User: How does an antibody grip a surface where exposed hydrophobic side chains lie among acidic and basic ones? My target is the energy transducer TonB from an unclassified Rhodoferax.

Target sequence: MSAKGTTLPSSQADYLSNPPPPYPPLSLRLNEQGKVVVRVLIGKDGLALDGNIAQSSGFDRLDRAALKAVMAWRYVPGTVDGQARDMWFDVPVHFKPPR

Starting antibody Fv: VH: EVQLLESGGGLVQPGGSLRLSCAASGFTSGMNKDSWVRQAPGKGLEWVSAIEALNGGTYYADSVKGRFTISRDNSKNTLYLQMNSLRAEDTAVYYCVKRFYLEEGGEIIRIDSWGRGTTVTVSS VL: QSVLTQPPSVSEAPGQRVTIACSGSSSNSDFKKVSWYQQLPGKAPTLLIYYNNRRASGVSDRFSGSKSGTSASLAISGLQSEDEADYYCAASEVVLMRTVFGGGTKVTVL

Modelled complex:
Amino acid sequence: MSAKGTTLPSSQADYLSNPPPPYPPLSLRLNEQGKVVVRVLIGKDGLALDGNIAQSSGFDRLDRAALKAVMAWRYVPGTVDGQARDMWFDVPVHFKPPR
Amino acid sequence: EVQLLESGGGLVQPGGSLRLSCAASGFTSGMNKDSWVRQAPGKGLEWVSAIEALNGGTYYADSVKGRFTISRDNSKNTLYLQMNSLRAEDTAVYYCVKRFYLEEGGEIIRIDSWGRGTTVTVSS
Amino acid sequence: QSVLTQPPSVSEAPGQRVTIACSGSSSNSDFKKVSWYQQLPGKAPTLLIYYNNRRASGVSDRFSGSKSGTSASLAISGLQSEDEADYYCAASEVVLMRTVFGGGTKVTVL
Repeated sequence: MSAKGTTLPSSQADYLSNPPPPYPPLSLRLNEQGKVVVRVLIGKDGLALDGNIAQSSGFDRLDRAALKAVMAWRYVPGTVDGQARDMWFDVPVHFKPPR
Repeated sequence: EVQLLESGGGLVQPGGSLRLSCAASGFTSGMNKDSWVRQAPGKGLEWVSAIEALNGGTYYADSVKGRFTISRDNSKNTLYLQMNSLRAEDTAVYYCVKRFYLEEGGEIIRIDSWGRGTTVTVSS
Repeated sequence: QSVLTQPPSVSEAPGQRVTIACSGSSSNSDFKKVSWYQQLPGKAPTLLIYYNNRRASGVSDRFSGSKSGTSASLAISGLQSEDEADYYCAASEVVLMRTVFGGGTKVTVL
């Protein structure tokens, strides 16, 4: 029942202008890379209300950079039957060195 | 409903150690952060330490960093604070705090549960 | 550690409205999500308001929160003797995941 008529939050709309987290300079020099998943509570107003590292990259610097960025982003809120609702959303962040 | 009970406080000399425990009873789901908050006699609240529910990341106030260690045993539903190299200024009532979320009527509700506190006195 | 600024005390007659201000320090660059706690004499604190203006479960609608810029406010309407307590604002720093508390405000019912 809850899956029907449910739309998830999104960070992807162009008008949101969500910058990727800056690659921490020390992490670049140390060749630290990987994926961070941030679990974020997205409010009805499109703001991140709370967040936690759901999957660590293995590097604290990358994890903190991802969390800081994701918590500052703007979101399209999720909806249930057309009504905006607070909703948990997992945001993946990839740190790959530039080629 | 979640109830929290701290234990392990007491009188200790400067430089000594104590281990505080916080046993949780009742079902909790979606916990986001567990923390310790202290209150010196006649003073306000001071955040001490936190641990993330999902990845176990730990965080400390500058005044306790390197001396205190927060940990959690999920199988016993118990939060710990290991306090080493204690100082007179660590004298306080120590509260454990559990922040978690419930869903009620399709809404996500934040709950902060506080224990009754346990008293730590650091005195020679 | 950063401290949020609150008046040390406020007082009003029963039935009146009292407002408690909370402002962020210059060292706190992200004062966006404010909570309020009530501490009755001899008791542990309890959550009243979170995320600026959302009442915690079971909290009377006599309590309300608001925020504008770097300032937040707790209002208590219809003041009652059981509202005599210390009230603390708090904010969470995103990057460090720490909580910063105000110094507390003692409410006295005249």

Advisor: It has to cover the oily patches while finding partners for the charges it buries. All structures and outcomes here are computed, not measured. Numbering is sequential along each chain; antibody residues are marked heavy or light, and unmarked residues are TonB's.

User: What happens with light F to K at position 31, K to Y at 33 and M to Q at 97?

Advisor: Predicted binding is improved, and this variant becomes the baseline. Light Y33 keeps lysine's contact with L49 and adds a hydrogen bond to the A48 backbone, while light Q97 gains one to the G51 backbone. Both bonds may help.

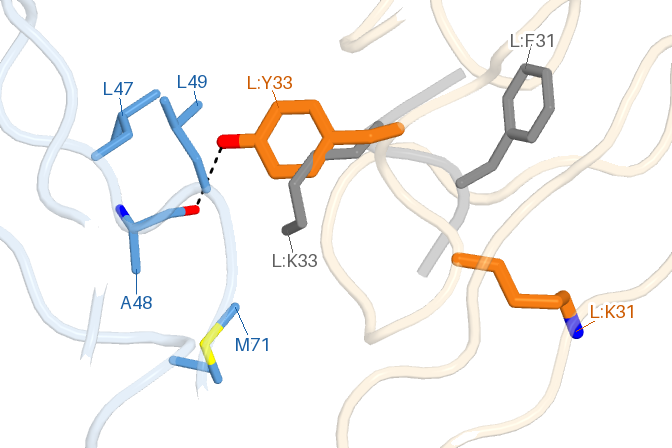
Light K to Y at position 33 and F to K at 31 near A48 and L49, with old side chains gray, new orange and TonB blue. Here and below, any dashes link polar atoms that lie close in one sampled model; the text counts only contacts that most of the models share.

User: And heavy L to R at position 54 and R to F at 99, with light V to D at 94 and V to L at 95?

Advisor: This variant comes out behind in the prediction. Heavy F99 loses the D50 salt bridge, and heavy R54 approaches the similarly charged R39. Light D94 pairs with R64 but abandons hydrophobic contact with L67 and M71.

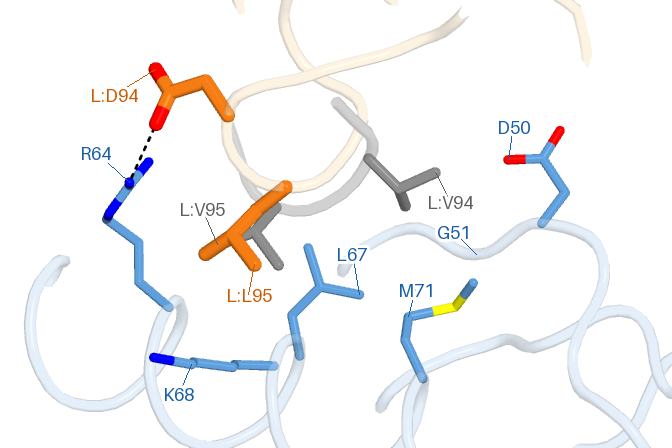
Light V to D at position 94 and V to L at 95, near R64 and M71.

User: Heavy E to Q at position 52 and E to R at 107, with light Y to R at 51 and V to E at 94?

Advisor: These are predicted to weaken binding. Heavy Q52 loses the R64 salt bridge, and heavy R107 pairs with D86 but faces positive K44. Light E94 only grazes L67 and M71, probably poor neighbors for a charge.

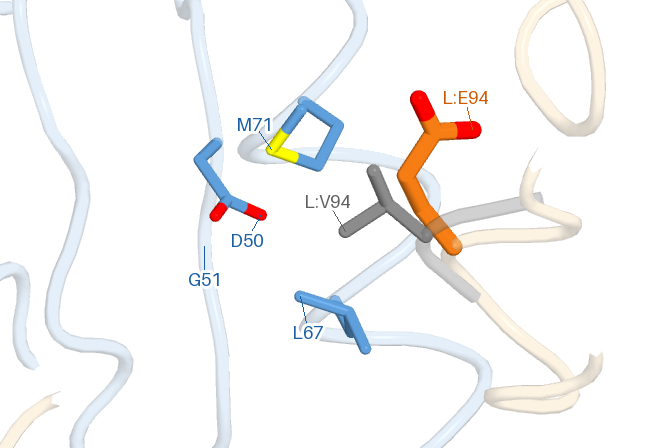
Light V to E at position 94, near L67 and M71.

User: Heavy G to S at position 30, Y to H at 59 and R to Y at 99?

Advisor: Predicted binding is greatly reduced. No reliable complex emerges, so disruption of heavy Y59's bond to R64 or heavy R99's bridge to D50 is only a possible cause.

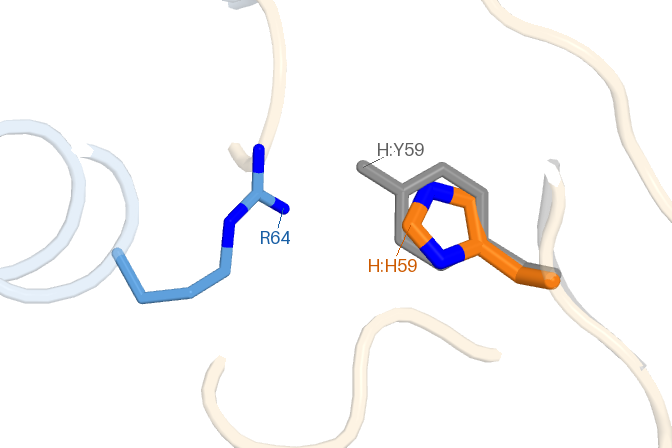
Heavy Y to H at position 59 near R64, overlaid on the baseline pose.

User: Heavy A to V at position 53, with light Y to I at 33, Y to R at 51 and V to K at 94?

Advisor: The variant is far inferior by the score. The antibody shifts, light I33 loses the A48 bond, and light K94 leaves L67. New bonds, including light R51's bridge to D86, apparently cannot compensate.

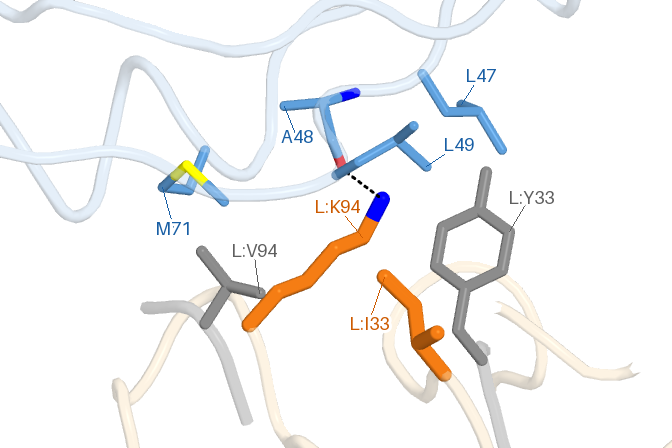
Light V to K at position 94 and Y to I at 33 near L49 and M71, with the baseline overlaid on the new pose.

User: Heavy R to M at position 99, with light K to R at 32, Y to Q at 33 and Q to V at 97?

Advisor: It is much less likely to bind, by the model. The antibody moves, losing heavy R99's bridge to D50 and the light chain's bonds to A48 and G51.

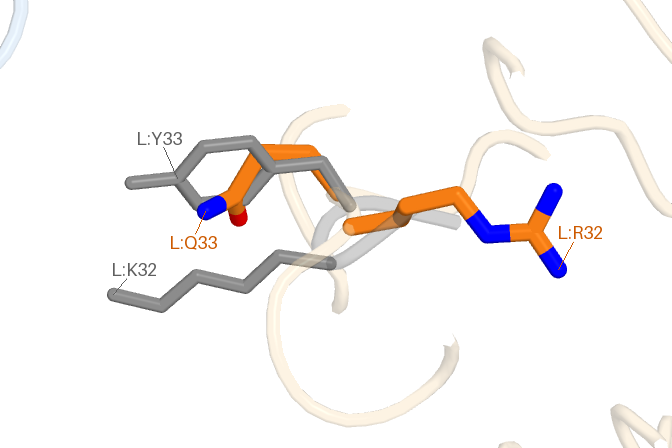
Light Y to Q at position 33 and K to R at 32, with the baseline overlaid on the new pose.

User: Heavy E to D at position 107, with light Y to L at 33 and Y to K at 51?

Advisor: Predicted binding falls sharply. The shorter heavy D107 loses the K44 salt bridge, and light L33 loses the A48 bond, though both light positions still touch L49. These changes only partly explain the drop.

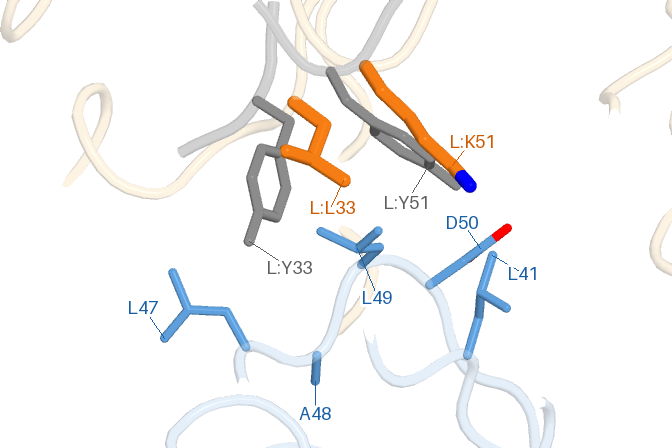
Light Y to L at position 33 and Y to K at 51, around L49.

User: Heavy N to M at position 55, Y to F at 101 and I to V at 108?

Advisor: Predicted binding is essentially unchanged, so the baseline stays. Without the hydroxyl, heavy F101 loses the D50 bond but still rests against W88. Added packing, heavy M55 on A54 and heavy V108 on L41, may compensate.

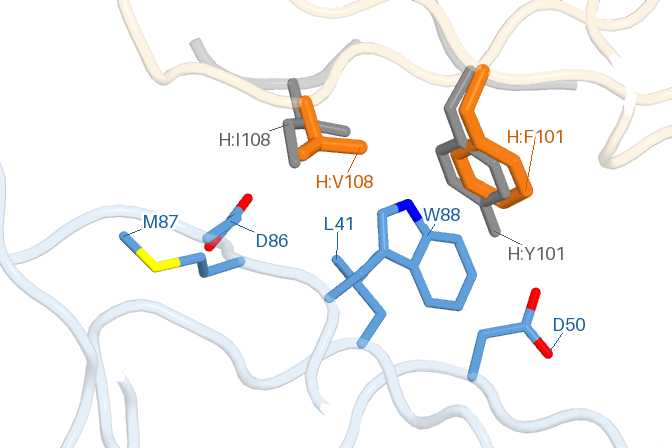
Heavy Y to F at position 101 and I to V at 108, near L41 and W88.

User: Heavy L to Y at position 54, again with N to M at 55 and Y to F at 101?

Advisor: It comes out about level in the prediction and is not kept. Heavy Y54 adds a hydrogen bond to R39, perhaps offsetting the one heavy F101 loses with D50.

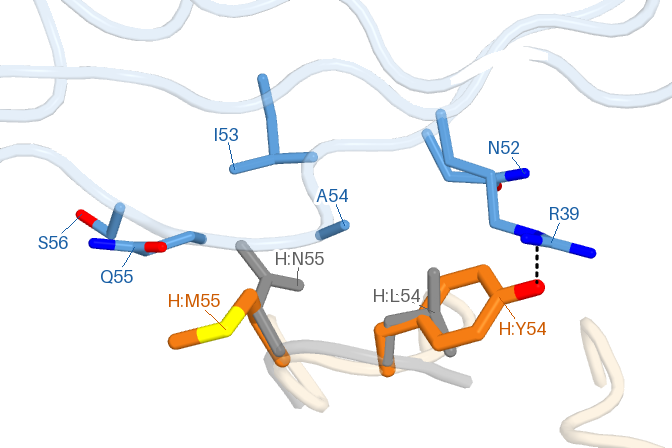
Heavy L to Y at position 54 and N to M at 55, near R39 and I53.

User: Heavy G to Y at position 30, E to Q at 52 and Y to Q at 59, with light Y to F at 33?

Advisor: By the score, it roughly ties the baseline, which stays. Both heavy glutamines let go of R64, while heavy N55 gains bonds to N52 and I53. Light F33 covers L47, A48 and L49 without tyrosine's hydrogen bond, suggesting that bond is dispensable.

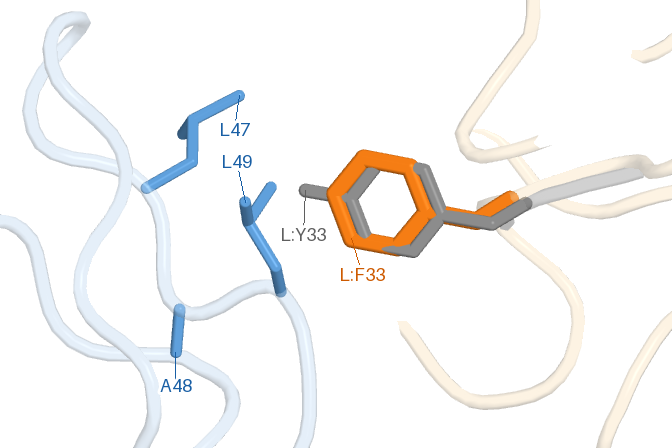
Light Y to F at position 33, beside L47, A48 and L49.

User: Heavy G to P at position 30, N to S at 32 and R to P at 99, with light Y to M at 33?

Advisor: This is predicted to weaken binding greatly, with no trustworthy placement. Heavy P99 removes a charged partner for D50, and the prolines may distort their loops.

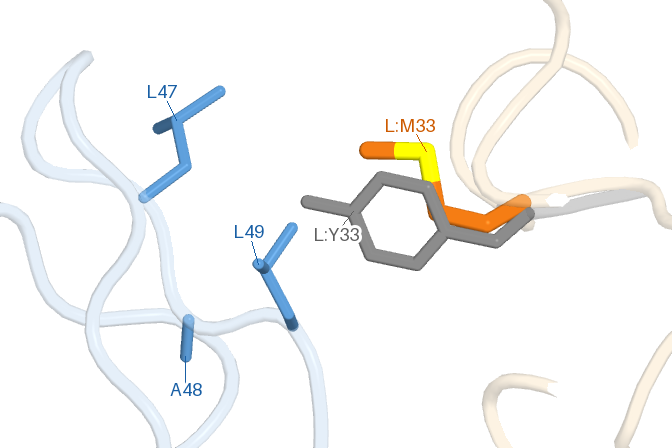
Light Y to M at position 33 near L49, overlaid on the baseline pose.

User: Heavy Y to R at position 101 and G to K at 106, with light K to V at 32 and Y to R at 33?

Advisor: It falls far behind in the prediction. Heavy R101 bridges to D50 but leaves L41, and heavy R99 loses its own D50 bridge. Crowded positive charges may outweigh heavy K106's new pairing with D81.

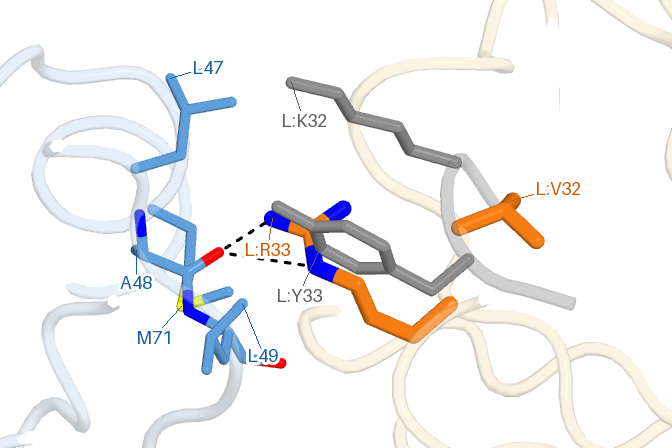
Light Y to R at position 33 and K to V at 32, near A48 and L49.

User: Heavy M to N at position 31 and L to I at 54, with light Y to V at 33 and Y to W at 51?

Advisor: These mutations are predicted to strengthen binding, and all enter the baseline. The pose shifts, and light W51 spans L41, L49 and D86, where tyrosine touches only L49. Light V33 keeps L49, both mutated heavy residues disengage, and heavy N32 gains a bond to N52. The broader ring plausibly helps, but its effect is not isolated.

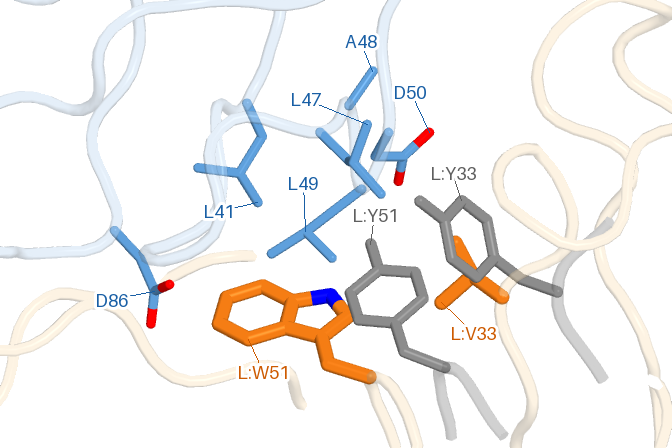
Light Y to W at position 51 and Y to V at 33, near L41, L49 and D86.

User: Heavy K to I at position 33, with light V to I at 95 and L to D at 96?

Advisor: The model makes binding much less likely. The antibody shifts, heavy I33 cannot replace lysine's bonds to D50 and the G51 backbone, and light I95 loses M71 and A72.

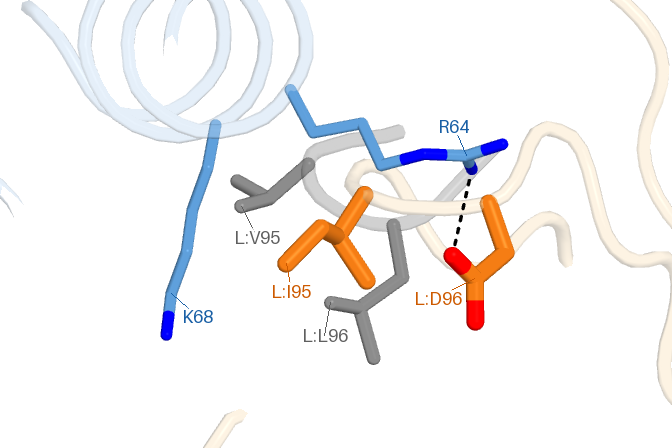
Light V to I at position 95 and L to D at 96 near R64 and K68, with the baseline overlaid on the new pose.

User: Heavy N to D at position 32 and I to L at 108, with light K to F at 31 and V to I at 95?

Advisor: Predicted binding is reduced. Heavy D32 loses the N52 bond, and light F31 leaves A72. In the altered pose, even the unmutated heavy K33 releases D50 and G51.

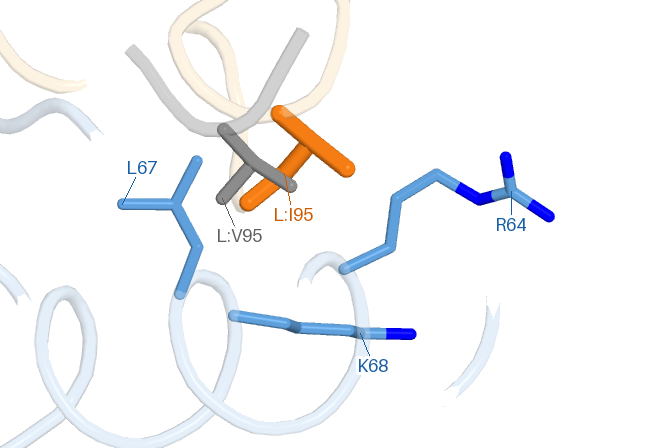
Light V to I at position 95 near L67 and K68, with the baseline overlaid on the new pose.

User: Heavy K to P at position 33 and N to D at 55, with light V to Y at 33 and V to I at 95?

Advisor: By the score, this is far inferior. Its structure is too uncertain to read, though removing heavy K33's charge beside D50 is a plausible cause.

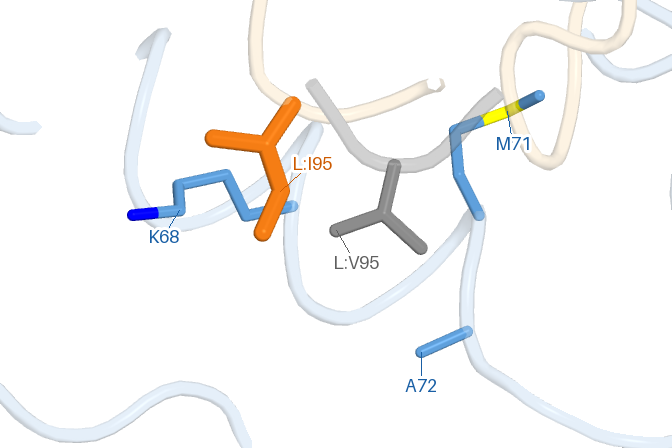
Light V to I at position 95 near M71, overlaid on the baseline pose.

User: Heavy I to L at position 54, with light W to Y at 51 and V to I at 95?

Advisor: The prediction puts it behind. Light I95 keeps valine's contacts, while light Y51 trades packing against D86 for a D50 hydrogen bond, and heavy K33 loses its G51 bond. This supports tryptophan's value without proving it.

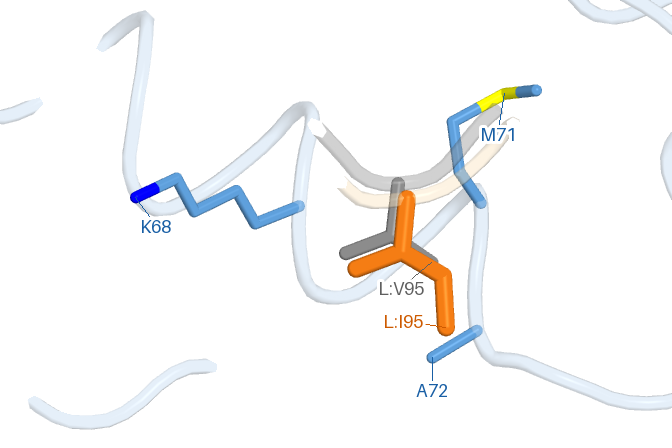
Light V to I at position 95, near K68, M71 and A72.

User: Heavy N to K at position 32, E to T at 52 and Y to M at 101, with light Q to H at 97?

Advisor: Predicted binding is sharply reduced. The heavy mutations lose hydrogen bonds to N52, the I53 backbone and D50, respectively. The antibody also moves, separating heavy K33 from D50.

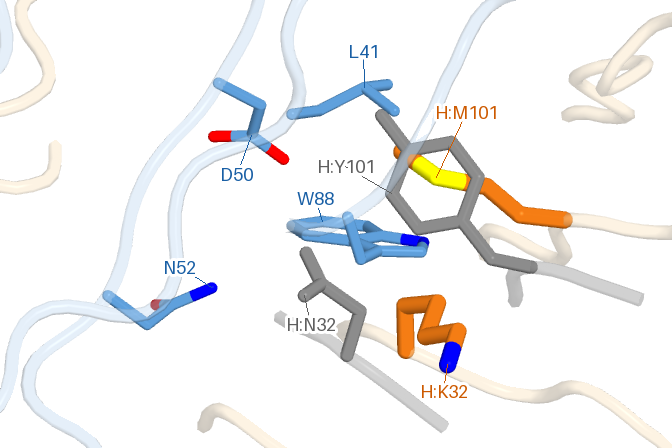
Heavy Y to M at position 101 and N to K at 32, near D50, N52 and W88.

User: Which design is best overall, and what does TonB want from a binder?

Advisor: The best predicted design carries heavy N31 and I54 and light K31, V33, W51 and Q97: VH: EVQLLESGGGLVQPGGSLRLSCAASGFTSGNNKDSWVRQAPGKGLEWVSAIEAINGGTYYADSVKGRFTISRDNSKNTLYLQMNSLRAEDTAVYYCVKRFYLEEGGEIIRIDSWGRGTTVTVSS VL: QSVLTQPPSVSEAPGQRVTIACSGSSSNSDKKVVSWYQQLPGKAPTLLIYWNNRRASGVSDRFSGSKSGTSASLAISGLQSEDEADYYCAASEVVLQRTVFGGGTKVTVL

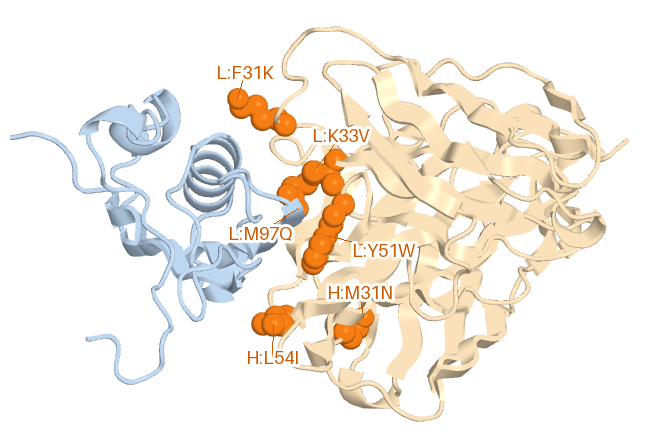
The final complex, with TonB pale blue, the antibody pale orange and side chains changed from the start as orange spheres.

The predictions favor positive charges at heavy K33 and heavy R99 around D50, with an aromatic ring at heavy 101 against W88. They also favor hydrophobic cover: tryptophan at light 51 across L41 and L49, and valines at light 94 and 95 against the helix carrying M71. Light 33 covers L49 as valine, tyrosine or phenylalanine, while polar heavy N32 and heavy E52 bond to N52 and the I53 backbone.

Because the mutations come in groups, these preferences are inferences. The predictions argue against removing either positive partner of D50, crowding in a third, placing a charge at light 94, or putting proline in the heavy loops that hold D50.